A binder for this site had to cover greasy side chains on a pair of strands while accommodating lysines, an arginine and exposed backbone nearby, where burying a polar group without a partner is costly. The target was a DUF3297 domain-containing protein from Malikia, and the binder was a helical miniprotein of 66 residues. All structures and binding outcomes here were computed, not measured.

Target: MSDNRPALPDHLSIDPRSPHHVAAVFEHDIGILFNGKDRSDVCEYCISEGWVKVPAGKTVDRKGFPLLIKLKGQVEVFYR

Starting binder: QSRKEKIIELMKELRSLERSLRNFSEFVIDYYKNGGSSEADEFIKQHKMLVRWYIEAENELKKALQ

Co-folded model of the target and the binder:
């Protein structure tokens, strides 16, 4: 019984410029449960601090990039 | 950058921020309709930031039109 996929970190971001970006985990399909509900729009999470960052719908900032909003709650992560 | 180009860019920015204020309101409404129960401090913070950006862009446009 072996799973050679890297352990999913406590803190992860999809943004390659983030210090929390871990390229190796993105070679796989990552699932995220937020308060028990599977979310596909998570751009960043932290399990120990208990939050996710998601786009605030179609809202953009002054430069036209998606506005991310932090939602506090229980975070569970897994490979699909 | 010419004055005309600056005015056009500011008008585009204001239209974009206007859409963002509407879109953020829709997001907040959907959050609570879908069982959300907290986050008011975060929503207030982000709403205030959007309003501030709109006011700043509006003031820049007024200045450019003088």
């Amino acid at each position: 019984m072996s799973d050679n996929r890297p352990a999913l970190p406590d803190h992860l971001s999809i943004d390659p410029r983030s210090p929390h970006h871990v390229a190796a985990v993105f070679e796989h399909d990552i699932g995220i449960l937020f308060n028990g509900k599977d979310r596909s729009d998570v751009c960043e999470y932290c399990i120990s601090e208990g939050w996710v960052k998601v786009p605030a719908g179609k809202t953009v900032d002054r430069k036209g990039f998606p506005l991310l909003i932090k939602l506090k709650g229980q975070v569970e992560v897994f490979y699909r | 950058q010419s004055r005309k180009e600056k005015i056009i860019e500011l008008m585009k920015e204001l239209r974009s921020l206007e859409r963002s204020l509407r879109n953020f309101s829709e997001f907040v409404i959907d959050y609570y309709k879908n069982g959300g129960s907290s986050e008011a401090d975060e929503f207030i913070k982000q709403h205030k930031m959007l309003v501030r950006w709109y006011i700043e862009a509006e003031n820049e446009l007024k200045k450019a039109l003088q």

Each mutant was made from the best design so far and compared with it. All mutations were in the binder.

## Tyr31 and Glu60

With tyrosine 31 to arginine and glutamate 60 to asparagine, the binder's predicted hold was far weaker. Tyr31 had rested against the target's Leu71, and Glu60 had formed a salt bridge with its Arg62. No reliable complex emerged, so either loss could have been responsible.

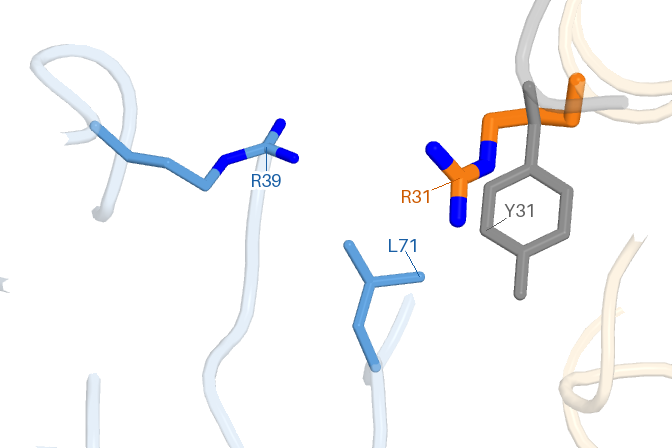
Tyrosine 31 to arginine near the target's Arg39 and Leu71, with the old side chain gray, the new one orange and target residues blue. Throughout, dashed lines are the polar contacts of just the one model drawn; the text follows the consensus of the predictions, so the two can differ.

## Glu13 and Ser16

Given glutamate 13 to aspartate and serine 16 to leucine, the modelled complex was about as stable as before. The shorter Asp13 kept the salt bridge to the target's Arg62 but lost the packing against it, while Leu16 reached the target's Val60 and Arg62. These effects may have cancelled, and neither mutation was kept.

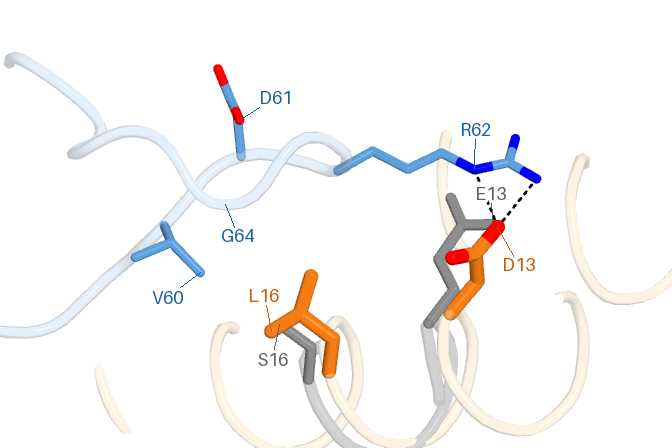
Glutamate 13 to aspartate and serine 16 to leucine beside the target's Val60, Asp61 and Arg62.

## Asn23 and Glu39

For asparagine 23 to glutamate and glutamate 39 to serine, predicted binding stayed about level. Glu23 touched the target's Thr59 as well as Lys58. Ser39 lost steady contact, but the binder's Ser38 took over the hydrogen bond to the target's Lys72 backbone, perhaps compensating. The starting design stayed in place.

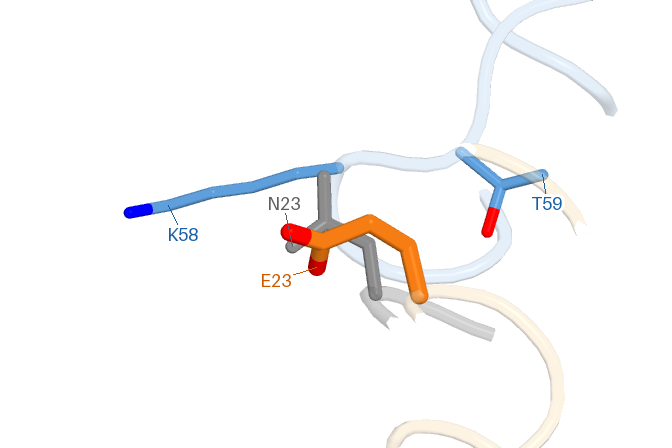
Asparagine 23 to glutamate beside the target's Lys58 and Thr59.

## Phe24 and Met49

Phenylalanine 24 to asparagine with methionine 49 to phenylalanine brought a large computed loss of binding. Phe24 had nestled among the target's Ala56, Thr59, Leu67 and Ile69, while Met49 only grazed Leu67. No dependable arrangement was found, possibly because a polar amide suited this greasy patch poorly.

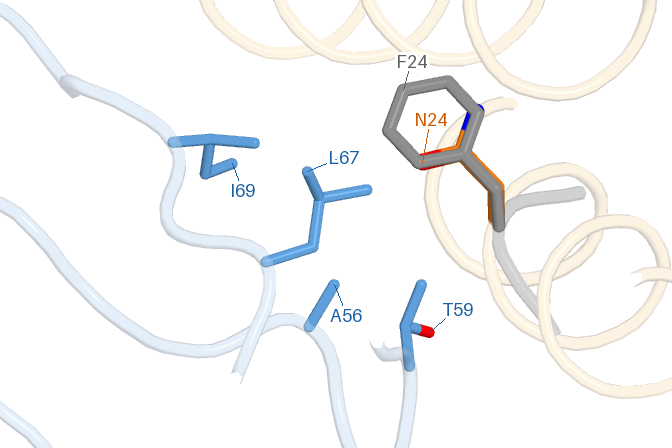
Phenylalanine 24 to asparagine among the target's Ala56, Thr59, Leu67 and Ile69.

## Leu17 and Leu50

Leucine 17 to aspartate and leucine 50 to isoleucine made the binder much less potent in the prediction, leaving its placement uncertain. Leu17 had lain against the target's Arg62, and Leu50 against Thr59 and Leu67. Aspartate removed nonpolar surface, and isoleucine branches closer to the backbone, so either might have disturbed the fit.

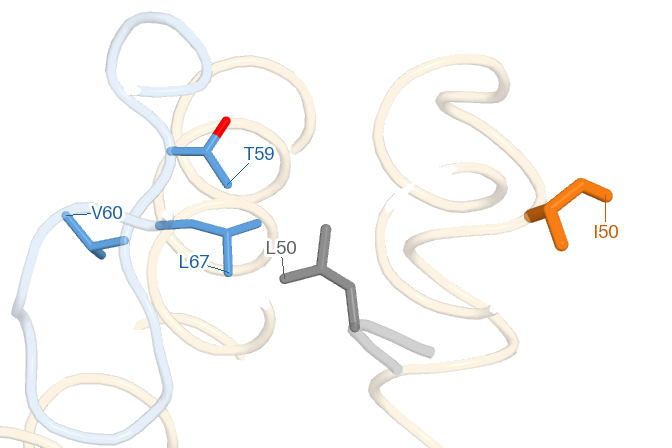
Leucine 50 to isoleucine, overlaid on the earlier pose, near the target's Thr59, Val60 and Leu67.

## Ser20 and Glu60

After serine 20 to tryptophan and glutamate 60 to glutamine, predicted binding deteriorated sharply, and no trustworthy complex formed. Ser20 had hydrogen-bonded to the backbone of the target's Val60, where a bulky ring may not have fitted. Glutamine also removed a charge that had paired with the target's Arg62.

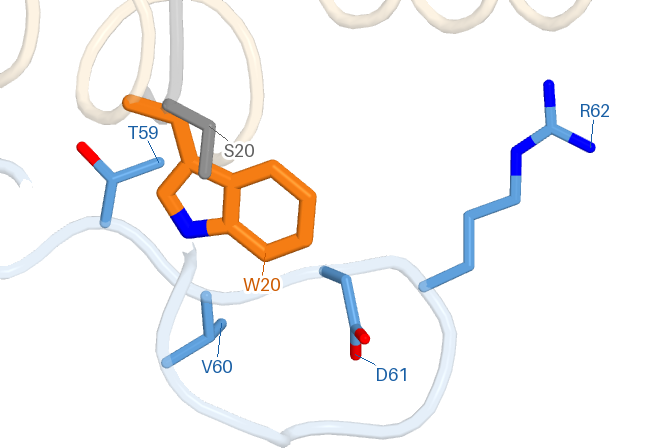
Serine 20 to tryptophan beside the target's Thr59, Val60, Asp61 and Arg62.

## Glu42 and Leu50

In the mutant carrying glutamate 42 to tryptophan and leucine 50 to arginine, the computed grip was far weaker. Glu42 had touched the target's Ile69 and hydrogen-bonded to its Lys70 backbone. Tryptophan may have crowded that strand, or Arg50 may have put charge against the target's Leu67, but the model was too uncertain to tell.

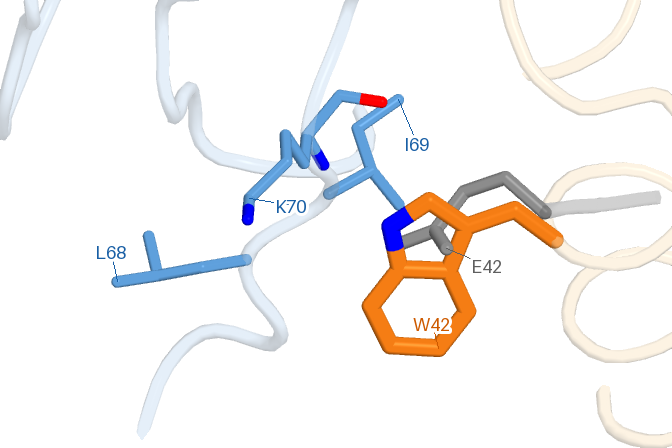
Glutamate 42 to tryptophan beside the target's Leu68, Ile69 and Lys70.

## Ala57 and Glu60

Once the binder acquired alanine 57 to glutamate and glutamate 60 to aspartate, the predicted complex was much less stable and poorly defined. Ala57 had only brushed the target's Arg62. Extra negative charge was evidently not enough: Asp60 may have been too short for the salt bridge, or Glu57 too large for its space.

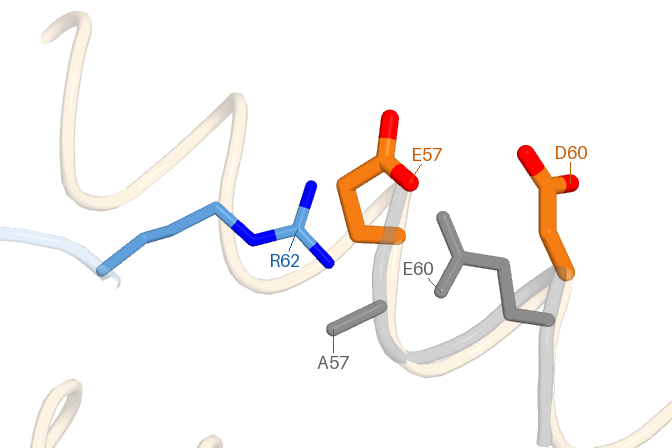
Alanine 57 to glutamate and glutamate 60 to aspartate, overlaid on the earlier pose, around the target's Arg62.

## Glu39 and Trp53

For glutamate 39 to asparagine and tryptophan 53 to glutamine, predicted binding was higher. Asn39, in the binder's loop, retained contact with the target's Leu71 and the hydrogen bond to its Lys72 backbone, and now also packed against Lys72. Gln53 stayed on the target's Arg62 but left Asp61, and the binder's Phe43 reached Leu71. The smaller side chains may have allowed closer seating. Both were carried forward, though neither could be credited alone.

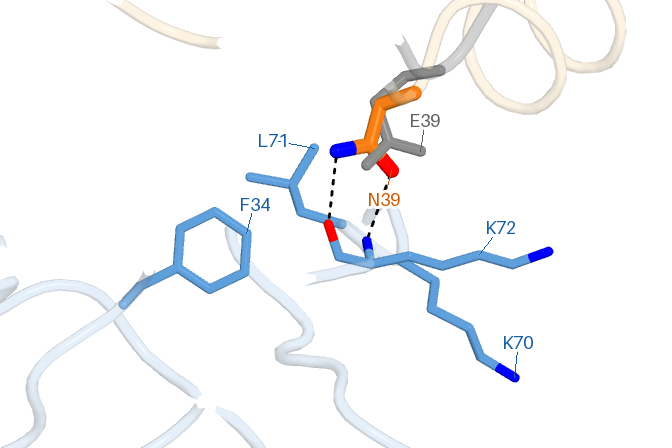
Glutamate 39 to asparagine near the target's Phe34, Lys70, Leu71 and Lys72.

## Asn39 and Glu42

Asparagine 39 to serine with glutamate 42 to methionine caused a large loss in computed binding, with no convincing complex. Asn39 had gripped the target's Leu71 and Lys72, whereas Glu42 by now only skimmed Ile69 and Lys70. Serine had been tolerated at position 39 earlier, which cast suspicion on methionine, although the surrounding sequence differed.

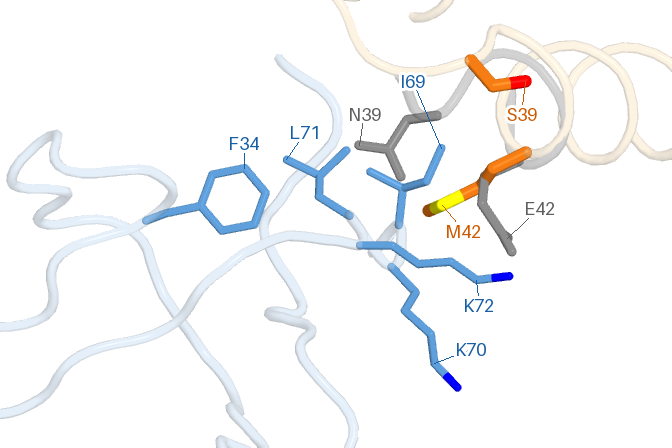
Asparagine 39 to serine and glutamate 42 to methionine, overlaid on the earlier pose, along the target's Ile69 to Lys72.

## Asn39 and Glu42 again

Asparagine 39 to valine and glutamate 42 to leucine left the binder far less potent in the model, without a settled position. Neither new side chain could hydrogen-bond to the target's backbone, and Leu42 removed a negative charge near its Lys70. This exposed stretch probably preferred polar partners.

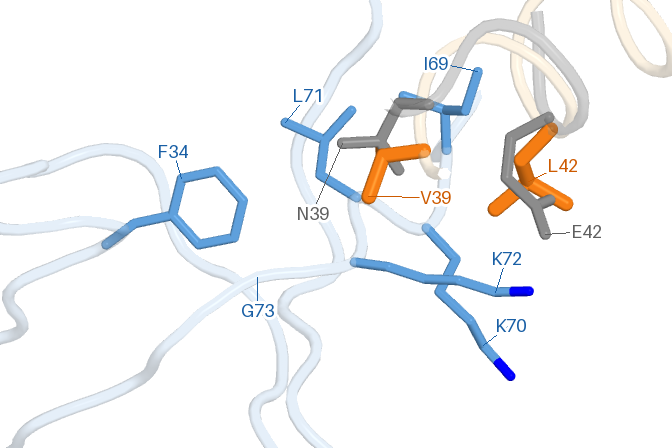
Asparagine 39 to valine and glutamate 42 to leucine, overlaid on the earlier pose, along the target's Ile69 to Gly73.

## Glu13 and Gln53

With glutamate 13 to serine and glutamine 53 to methionine, predicted binding declined. Ser13 lost the salt bridge to the target's Arg62, and Met53 withdrew from that arginine, just grazing Asp61. A new salt bridge between the binder's Asp41 and the target's Lys72 apparently could not compensate.

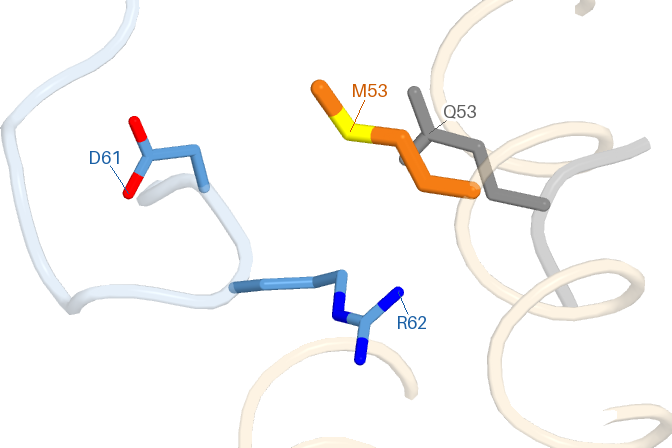
Glutamine 53 to methionine beside the target's Asp61 and Arg62.

## Phe24 and Gln46

In the mutant with phenylalanine 24 to leucine and glutamine 46 to alanine, the predicted hold was stronger. Leu24 kept its backbone hydrogen bond to the target's Thr59 but gave up the ring's packing. Ala46 touched the target's Ile69 but no longer Leu67, and the binder's Asp41 gained a salt bridge to Lys72. With so much packing lost, the contacts did not readily explain the gain. Both mutations joined the best design so far.

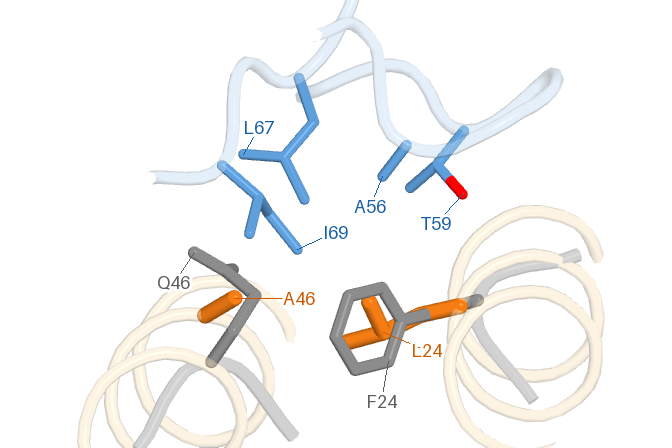
Phenylalanine 24 to leucine and glutamine 46 to alanine near the target's Ala56, Thr59, Leu67 and Ile69.

## Leu17 and Met49

Given leucine 17 to tyrosine and methionine 49 to isoleucine, the modelled complex was far less stable. Tyr17 added a hydrogen bond to the target's Arg62, and Ile49 packed against its Leu67. However, the binder's Glu13 stopped packing on Arg62, and Leu24 lost its backbone bond to Thr59. The new contacts may have come at the cost of shifting the first helix.

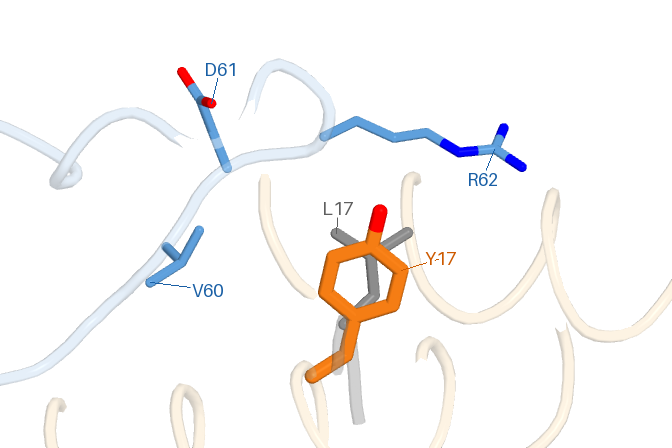
Leucine 17 to tyrosine beside the target's Val60, Asp61 and Arg62.

## Leu17 and Glu56

For leucine 17 to alanine and glutamate 56 to glutamine, computed binding was lower. Ala17 no longer reached the target's Arg62. Gln56 gained a hydrogen bond to that arginine, but the binder's Glu13 lost its packing there and Gln53 its bond to the Arg62 backbone. Leucine had probably helped seat the arginine among these partners.

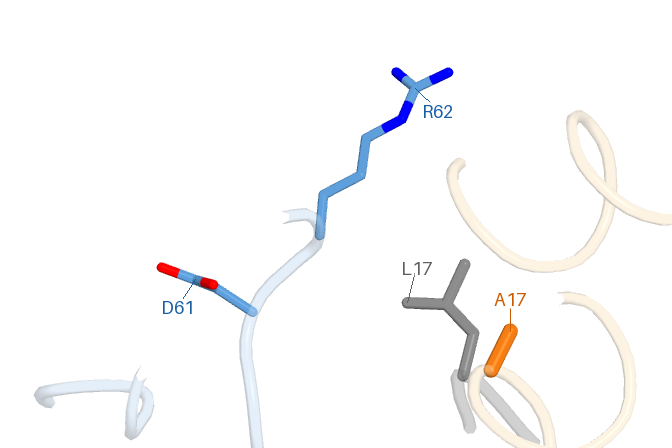
Leucine 17 to alanine beside the target's Asp61 and Arg62.

## Asn39 and Leu50

Asparagine 39 to arginine with leucine 50 to alanine produced a large predicted loss and no credible complex. Asn39 had hydrogen-bonded to the backbone of the target's Lys70 and Lys72, whose charges might have repelled arginine. Leu50 had touched the target only lightly, but could also have supported the binder's own fold.

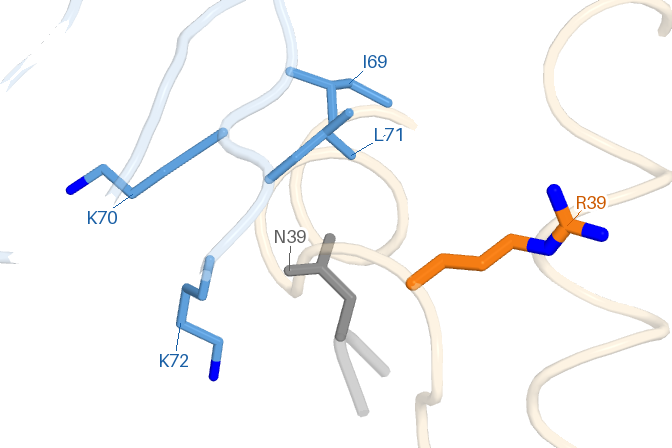
Asparagine 39 to arginine, overlaid on the earlier pose, along the target's Ile69 to Lys72.

## What the predictions favored

The best design overall combined phenylalanine 24 to leucine, glutamate 39 to asparagine, glutamine 46 to alanine and tryptophan 53 to glutamine. Its interface was modelled with confidence, and its predicted binding was far better than the starting design's.

Final binder: QSRKEKIIELMKELRSLERSLRNLSEFVIDYYKNGGSSNADEFIKAHKMLVRQYIEAENELKKALQ

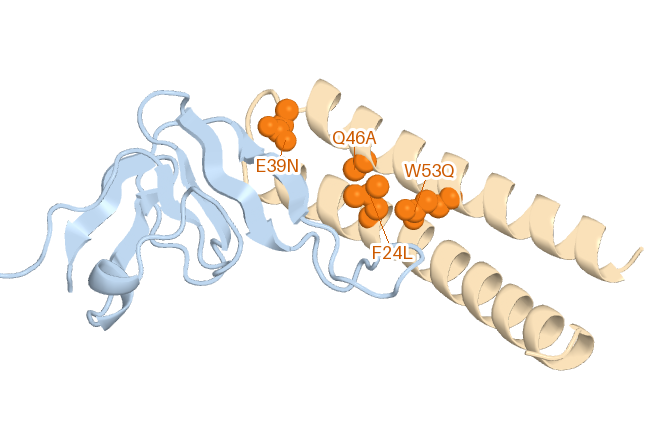
The final complex, with the target pale blue, the binder pale orange and side chains that differ from the start as orange spheres.

Because mutations came in pairs, preferences at single positions remained inferences. Around the target's Arg62, the predictions favored an acid at binder position 13, glutamate at 60, leucine at 17 and glutamine at 53. Small Ser20 and the backbone of Leu24 supplied hydrogen bonds to the adjoining target loop.

Over the target's Val54, Ile69 and Leu71, the favored cover was aromatic, from Phe27, Tyr31 and Phe43, with compact Ala46 alongside. Near the target's Lys70 and Lys72, it was polar or acidic: Asn39, Asp41 and Glu42.

The predictions argued against replacing Leu17, Leu50 or Glu60, adding bulk at position 20, putting a polar amide at 24 or making 42 hydrophobic. They favored modest side chains that preserved the existing fit over extra contacts that disturbed it.